# Nanobody variants at the interface with YqjI

The target is the bacterial transcriptional regulator YqjI.

Target sequence: MNSQLFAGTLEMLILELVSEGPTYGYEITQQVTNRSSNEFELKEGSLYPALHKMQRKKLLKSFWREVDGRRRKYYELTIQGQKALNEKRQEWKQFSSAIDRILGAQSGLA

Starting nanobody, numbered sequentially along the chain: QVQLVESGGGLVQAGGSLRLSCAASGFTVDNYDLAWFRRAPGKEREFVAAIDLFDGNLFYTDSVKGRFTISRDHAKNTVSLQMNSLRPEDTAVYYCATSLGGDEFGYWGQGTRVTVSA

Co-folded model of the target and the binder:
Amino acid sequence: MNSQLFAGTLEMLILELVSEGPTYGYEITQQVTNRSSNEFELKEGSLYPALHKMQRKKLLKSFWREVDGRRRKYYELTIQGQKALNEKRQEWKQFSSAIDRILGAQSGLA
Amino acid sequence: QVQLVESGGGLVQAGGSLRLSCAASGFTVDNYDLAWFRRAPGKEREFVAAIDLFDGNLFYTDSVKGRFTISRDHAKNTVSLQMNSLRPEDTAVYYCATSLGGDEFGYWGQGTRVTVSA
């Protein structure tokens, strides 16, 4: 899988997963892998820098929760994060549609 | 290699003060979540204080608010816990910890013992 292509969508994918409710980093990695049917492998070295950047951009906020005697850091979407998700979904739809038109112009799939 | 080494524990009378220090190596303290935990005799380890990675916000368990202060020192690459107005129930082994940006505190020091006598 092209890592630059995956990296370009990572923020949108994280926003989507966190929009479903508070979650933590390991769970995000598992859901990316599972929902992409193993096409994407999200590693810690990519995930946590992205989370940190998104938190600095105020798209996410974090809190600690006690789980089984351990403190676990959860992330949740801010109002700004929800707006960013909506914008990124629209941008993705426009981008992917444009790419599909270029790729499909030779085949006449309809 | 990530290492955390606590120091500054000892015996102190109730009402006294101690300053714990945690020397970090293998990472820069400014960039990661840092915390102190403690384990009292016969009890489970409990959270004491933390510095949040992103905004430097400070968190304290209720029983230490106003008495304990967590801080970090970039130049020395240390995190400290200033403990004032100590009580016998503060008697515990104190541990420094970091998540290194991950979800849980997974990197721990060996601990330093604090004993507060009545």

All structures and effects on binding described here are estimates from a structure prediction model, not measurements.

## CDR3 position 103

Trial 1 makes the edit D103P in CDR3. The predicted interaction with the target suffers greatly, and the starting design is retained. The binder's Asp103 rests against target Tyr24, Gly25 and Tyr48 and hydrogen-bonds to Tyr48 and the backbone of Gly25 and Tyr26. Its own backbone pairs with that of target Lys73. With proline, the model cannot place the binder reliably. Proline lacks both a carboxylate and a backbone NH and restricts the shape of the loop, any of which could undo this network.

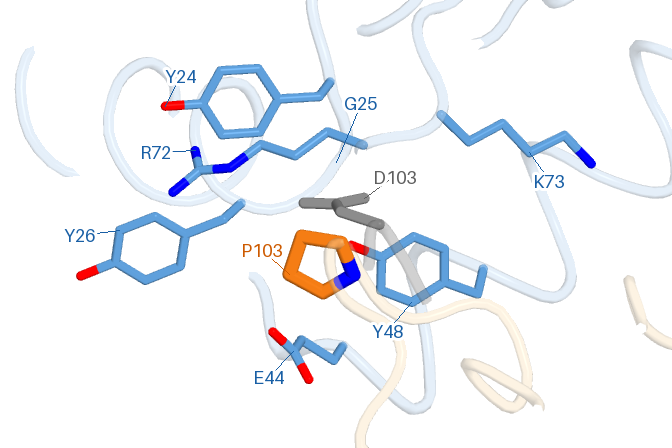
The D103P edit near target Tyr24, Gly25, Tyr26, Tyr48 and Lys73, with the old side chain in gray, the new one in orange and target residues in blue. These views use one predicted model apiece and draw its polar contacts as dashes; the discussion ignores those that don't recur across predictions.

## CDR2 and the neighboring loops

Trial 2 introduces N57R in CDR2. Given this edit, the model expects improved binding. The binder's Asn57 has no consistent partner on the target, whereas Arg57 hydrogen-bonds to the backbone of Ser62 in a target strand. The longer side chain probably brings a hydrogen-bond donor within reach of a carbonyl too distant for asparagine. N57R is carried forward.

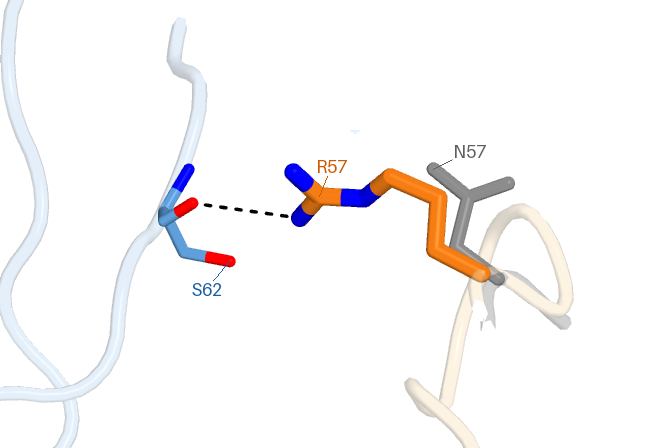
The N57R edit beside target Ser62.

Trial 3 tests F54N, also in CDR2. The variant is predicted to bind about as well as the best design so far, and the edit is not kept. The binder's Phe54 lies against Gln55 and Arg56 in a target helix. Asn54 gives up Arg56 but stays against Gln55 and hydrogen-bonds to it, so the new polar contact may roughly repay the lost packing.

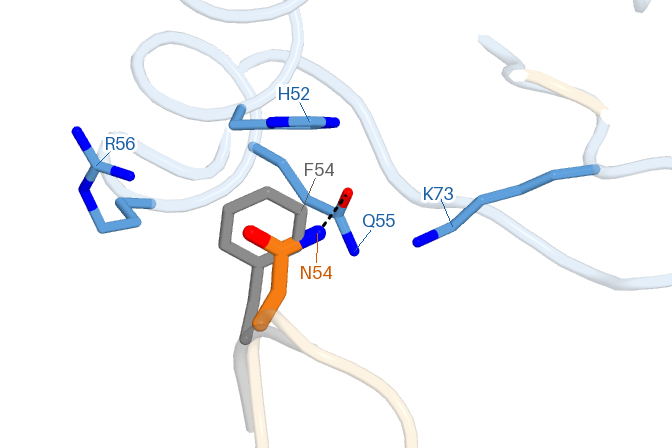
The F54N edit with target His52, Gln55 and Arg56.

Trial 4 shortens the same side chain with F54A. The result is better predicted binding, and the edit is kept. The binder's Ala54 sits against target His52 and Gln55, in place of the Gln55 and Arg56 contacts of phenylalanine. Elsewhere, binder Asp52 gains hydrogen bonds to target Gln55 and Ser62, and binder Asp33 now packs against target Lys73. Removing the bulky ring appears to let nearby residues settle more closely onto the target.

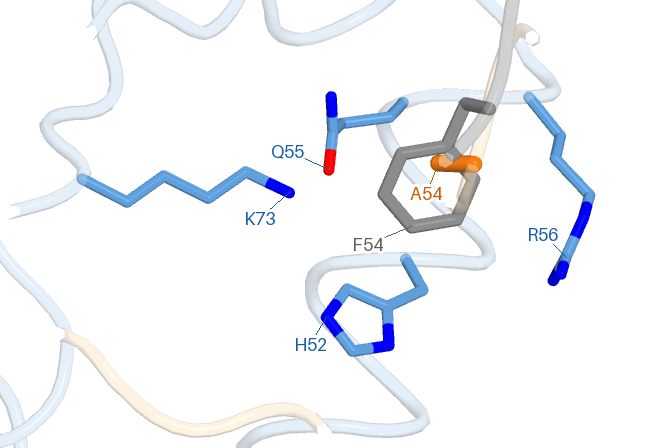
The F54A edit with target His52, Gln55, Arg56 and Lys73.

Trial 5 combines A54I in CDR2 with S99N in CDR3. Built from the best design so far, the variant is modelled as neither stronger nor weaker, and the pair is not adopted. The binder's Ile54 keeps the contacts with target His52 and Gln55 and extends to Arg56. Binder Asn99 grazes target Trp64 and Lys73, where serine has no stable contact. Both edits could be neutral, or their effects could cancel.

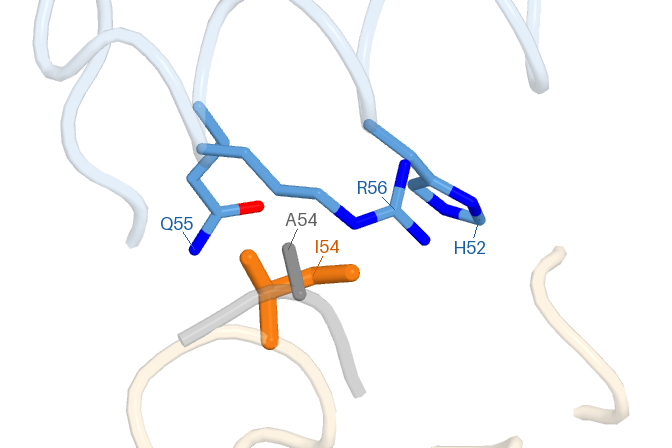
The A54I edit with target His52, Gln55 and Arg56.

Trial 6 makes the CDR2 edit D55Q. The computed interaction suffers, so Asp55 stays. This binder aspartate only brushes the target's Gln55. The glutamine replacing it lies against target Gln55, Lys61 and Ser62 and hydrogen-bonds to both the backbone and side chain of Ser62. These added contacts do not explain the decline, although losing a negative charge near a basic part of the target may contribute.

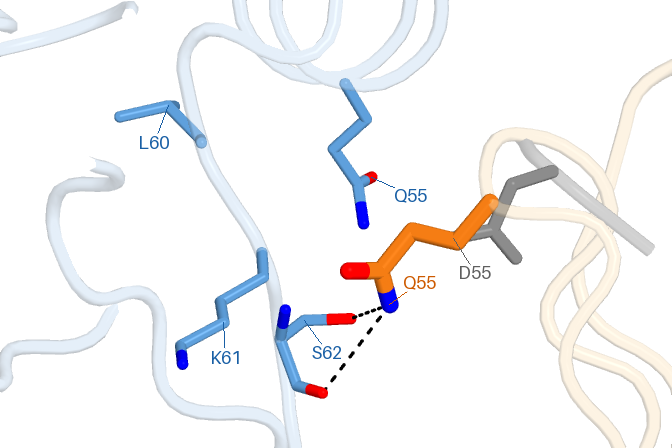
The binder's D55Q edit with target Gln55, Leu60, Lys61 and Ser62.

Trial 7 pairs L53S in CDR2 with G102K in CDR3. With these edits, the model expects improved binding, and both are carried forward. The binder's Leu53 packs against target His52, whereas Ser53 offers the polar imidazole ring a hydrogen bond. Binder Gly102 scarcely meets target Tyr48, but Lys102 lies along it and forms a salt bridge with target Glu44. Lysine suits such a site because its aliphatic stem can cover an aromatic ring while its tip pairs with an acid. Either edit, or both, could account for the gain.

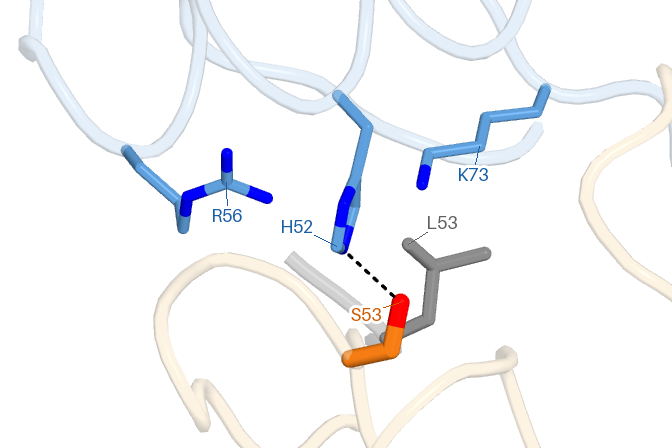
The L53S edit with target His52, Arg56 and Lys73.

## CDR1 and CDR3

Trial 8 combines V29F in CDR1 with the CDR3 reversion K102G. The variant is predicted to bind worse, and neither edit is kept. Glycine at binder position 102 loses the salt bridge to target Glu44 and most of the contact with target Tyr48. New hydrogen bonds, from the backbone of binder Ser53 to target His52 and from binder Arg57 to target Ser62, apparently do not compensate. Losing the lysine is a plausible cause. Neither valine nor phenylalanine at position 29 steadily contacts the target, but V29F could act indirectly.

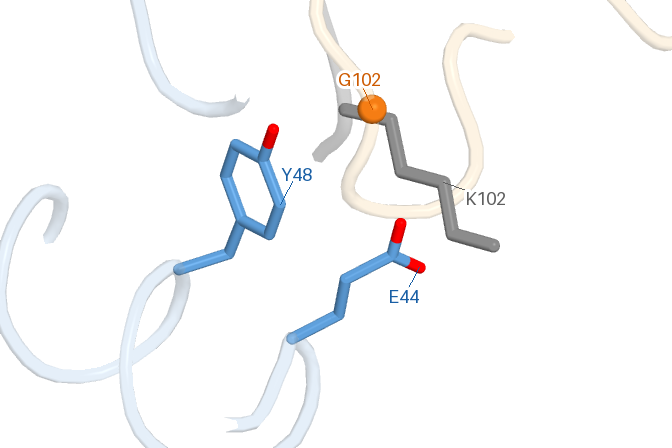
The K102G edit with target Glu44 and Tyr48.

Trial 9 introduces D33A in CDR1 and E104Y in CDR3. Here, predicted binding is far worse, and the best design so far is unchanged. The binder's Asp33 packs against target Trp64 and Lys73 and forms a salt bridge with that lysine. Binder Glu104 lies against target Arg70 and Arg72 and pairs with both charges. The variant has no dependable bound arrangement. Removing two acids that face a basic strand is the likely cause, but this trial cannot apportion the loss.

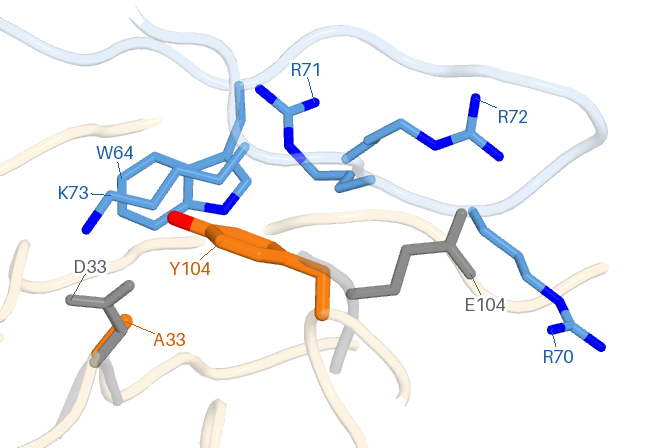
The D33A and E104Y edits, superposed on the earlier design's pose, with target Trp64, Arg70, Arg72 and Lys73.

Trial 10 tests D103Y in CDR3. Relative to the best design so far, the variant is modelled as a far weaker binder and is set aside. The model finds no convincing complex to replace the one in which binder Asp103 hydrogen-bonds to target Gly25, Tyr26 and Tyr48. Tyrosine, unlike proline, retains a backbone NH, which suggests that the aspartate side chain itself matters. A compact carboxylate is well suited to accepting hydrogen bonds from consecutive backbone amides at the start of a helix.

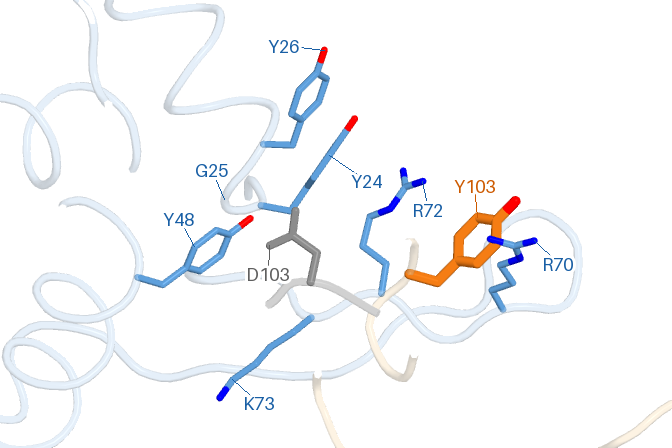
The D103Y edit, superposed on the earlier design's pose, with target Tyr24, Gly25, Tyr26 and Tyr48.

Trial 11 makes the single CDR1 edit V29L. The predicted interaction suffers severely, and valine is retained. The binder's Val29 has no persistent target contact, yet with leucine the placement of the binder becomes uncertain. The contacts do not explain this. Val29 may support the shape of CDR1, although size alone is an unlikely explanation, since the variant with the larger Phe29 in trial 8 still docks.

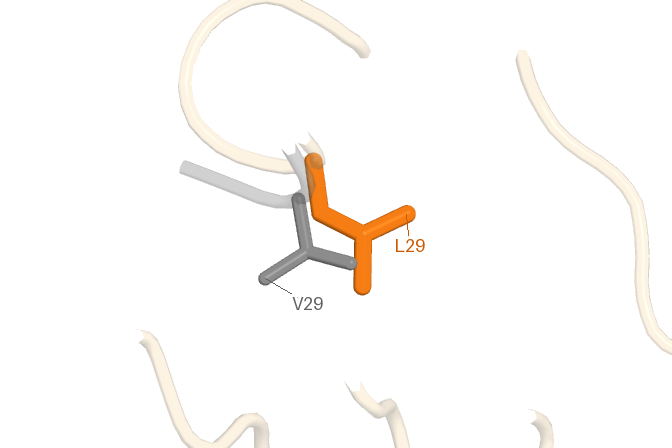
The V29L edit, superposed on the earlier design's pose, with no target residue close enough to be drawn.

Trial 12 introduces D103W in CDR3. Given this edit, the model expects greatly diminished binding, and it is not kept. The binder's Trp103 contacts target Gly25, Leu47, Tyr48, Leu51 and Tyr75 and preserves the backbone pairing with target Lys73. However, the aspartate's hydrogen bonds to target Gly25, Tyr26 and Tyr48 are gone. Target Tyr48 also changes partners, gaining binder Asn31, Tyr32 and Ser53 and losing binder Lys102. Broad hydrophobic contact seems a poor substitute for the aspartate's polar network.

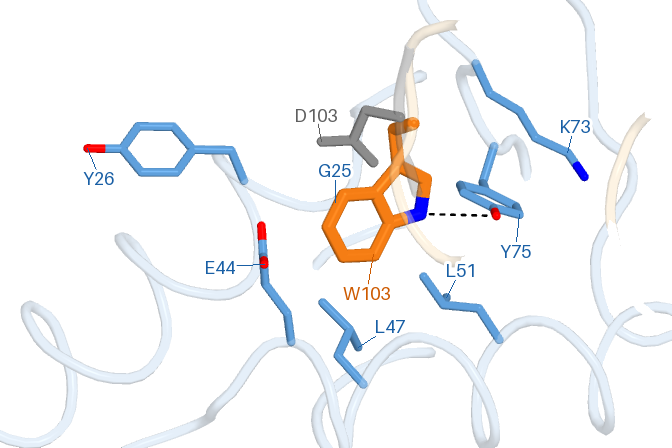
The D103W edit with target Gly25, Leu47, Leu51, Lys73 and Tyr75.

Trial 13 reverses a CDR3 charge with E104R. The variant is predicted to bind much worse, so glutamate stays. The binder's Arg104 still touches target Arg72, but it puts a positive charge beside target Arg70 and Arg72, where Glu104 forms salt bridges. Binder Asp103 also loses its packing against target Gly25. Repulsion is the likely cause, and it may disturb the adjoining part of the loop as well.

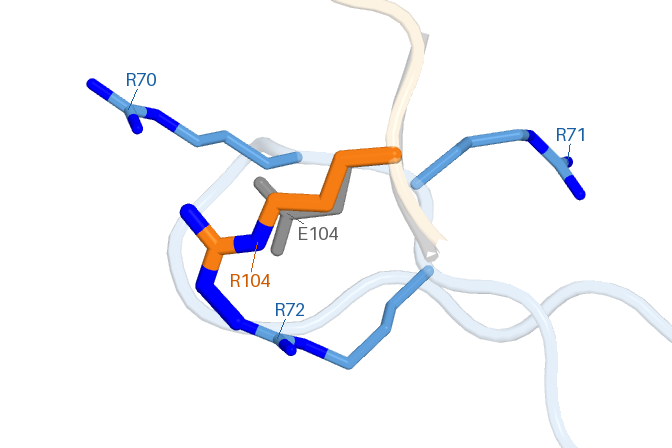
The E104R edit with target Arg70, Arg71 and Arg72.

## CDR2 and CDR3 along the target's helices and strands

Trial 14 lengthens two acidic side chains, with D52E in CDR2 and D103E in CDR3. The outcome is far worse predicted binding, and both aspartates are retained. The binder's Asp52 hydrogen-bonds to target Gln55 and Ser62 and forms a salt bridge with target Lys73, while binder Asp103 holds the target backbone at Gly25 and Tyr26. With the glutamates, no reliable complex emerges. Charge is conserved, so reach and geometry probably matter at one or both sites.

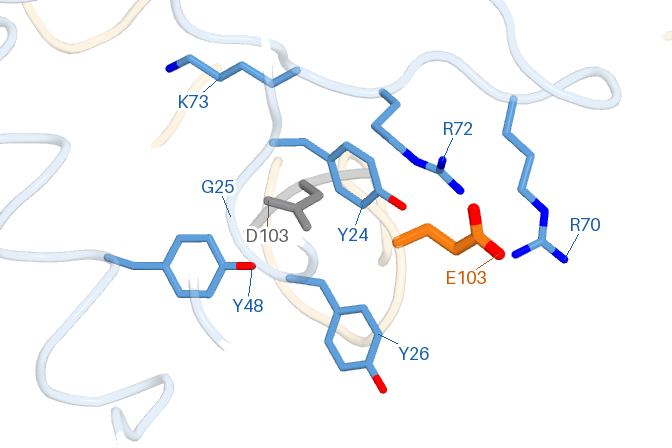
The D103E edit, superposed on the earlier design's pose, with target Gly25, Tyr26, Tyr48 and Lys73.

Trial 15 tests A54L in CDR2. Made from the best design so far, this variant is the weaker binder in the model and is not adopted. Like alanine, the binder's Leu54 contacts target His52 and Gln55. The backbone of binder Gly101 gains a hydrogen bond to target His52, but binder Ser53 loses its bond to that histidine, and binder Asp33 no longer packs against target Lys73. As with phenylalanine, bulk at position 54 appears to cost contacts elsewhere.

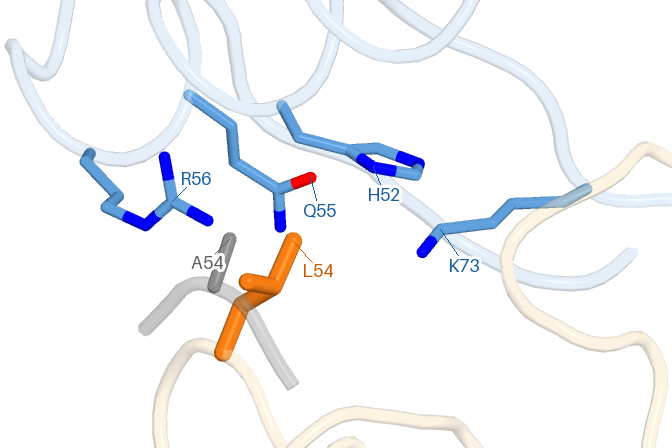
The A54L edit with target His52, Gln55, Arg56 and Lys73.

Trial 16 combines I51P and R57Q, both in CDR2. The modelled interaction suffers greatly, and neither edit is kept. The binder's Ile51 lightly touches target Trp64 and its Arg57 bonds to the backbone of target Ser62, whereas neither replacement holds a steady contact. Binder Ser53 and Ala54 also lose their contacts with target His52. Proline may distort the start of the loop, and glutamine may be too short to replace arginine, but the two effects cannot be separated.

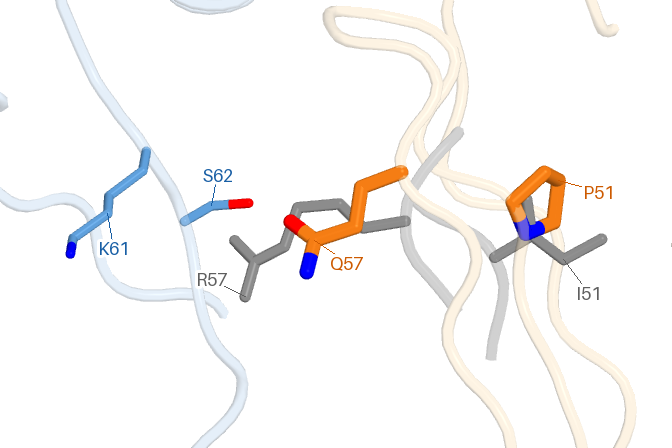
The I51P and R57Q edits with target Lys61 and Ser62.

Trial 17 introduces S99N alone in CDR3. Given this edit, the model expects improved binding, and it is carried forward. The binder's Ser99 has no regular target partner, and Asn99 only skims target Trp64 and Lys73, so direct contacts explain little of the gain. The result suggests that A54I offsets a benefit of S99N in trial 5, although the two backgrounds also differ at positions 53 and 102.

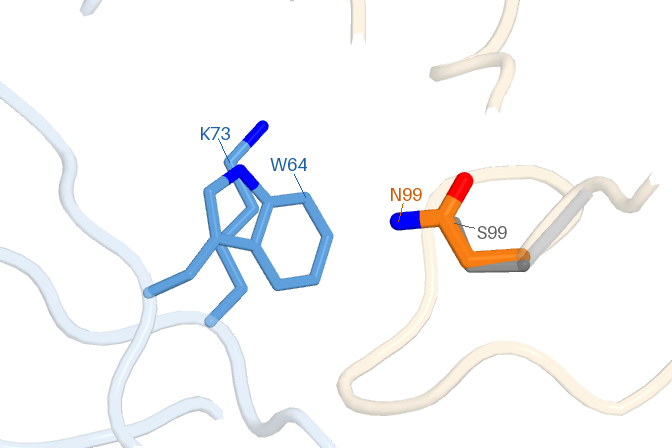
The S99N edit with target Trp64 and Lys73.

Trial 18 tests E104Y alone in CDR3. The variant is predicted to bind about as well as the best design so far, and Glu104 is retained. The binder's Tyr104 gives up the salt bridges to target Arg70 and Arg72, but lies against both and against Arg71, and hydrogen-bonds to Arg72. Aromatic rings pack well against arginine, which may balance the exchange. This points to D33A as the main liability in trial 9, although D33A is never tested alone and that variant lacks Asn99.

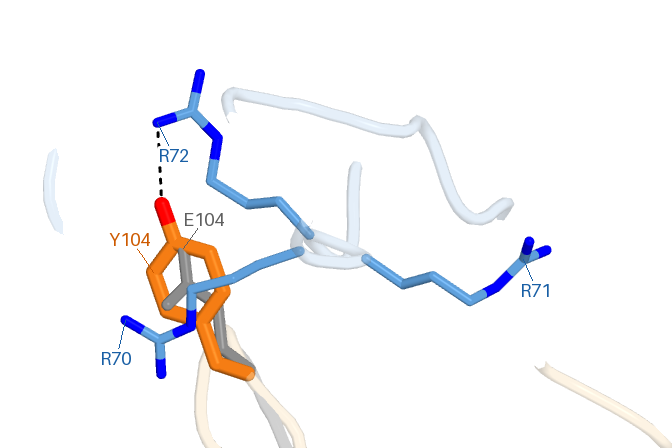
The E104Y edit with target Arg70, Arg71 and Arg72.

## The whole interface

The best design overall comes from trial 17 and carries L53S, F54A, N57R, S99N and G102K. It is predicted to bind far better than the starting nanobody, and its interface is modelled with confidence.

Final sequence: QVQLVESGGGLVQAGGSLRLSCAASGFTVDNYDLAWFRRAPGKEREFVAAIDSADGRLFYTDSVKGRFTISRDHAKNTVSLQMNSLRPEDTAVYYCATNLGKDEFGYWGQGTRVTVSA

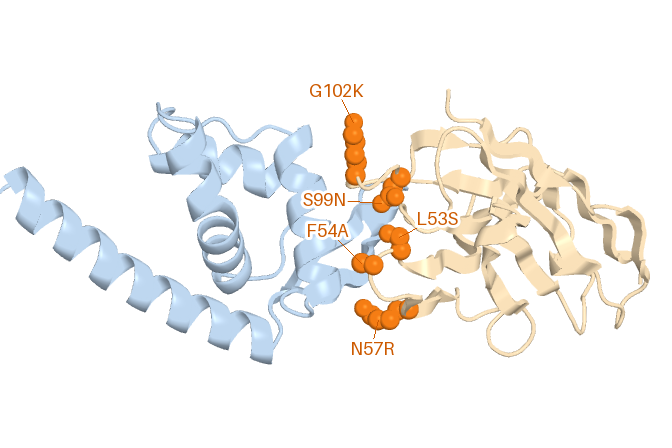
The final complex, with the target in pale blue, the binder in pale orange and the side chains that differ from the start as orange spheres.

The predictions favor a binder anchored by Asp103, whose short acidic side chain engages target Tyr48 and the backbone of Gly25 and Tyr26. They also favor complementing the target's basic strand. Binder Asp33 and Asp52 pair with target Lys73, and either glutamate or tyrosine at binder position 104 meets target Arg70 and Arg72. Untested aromatic contacts surround these sites, with the binder's framework Phe37 and Phe47 against target Arg71, and its Phe59 and Phe105 against target Trp64.

Elsewhere on the binder, the model prefers a small alanine at 54, a long hydrogen-bond donor such as arginine at 57, and asparagine at 99. Ser53 and Lys102 are favored as a pair, the first facing target His52 and the second target Glu44 and Tyr48.

The predictions argue against replacing the binder's Asp103, placing a positive charge at 104 or adding bulk at 54. Val29 and Asp55 are also best retained despite their scant direct contact. On the less certain evidence of paired edits, the model disfavors removing the acid at 33, lengthening it at 52 and introducing proline at 51.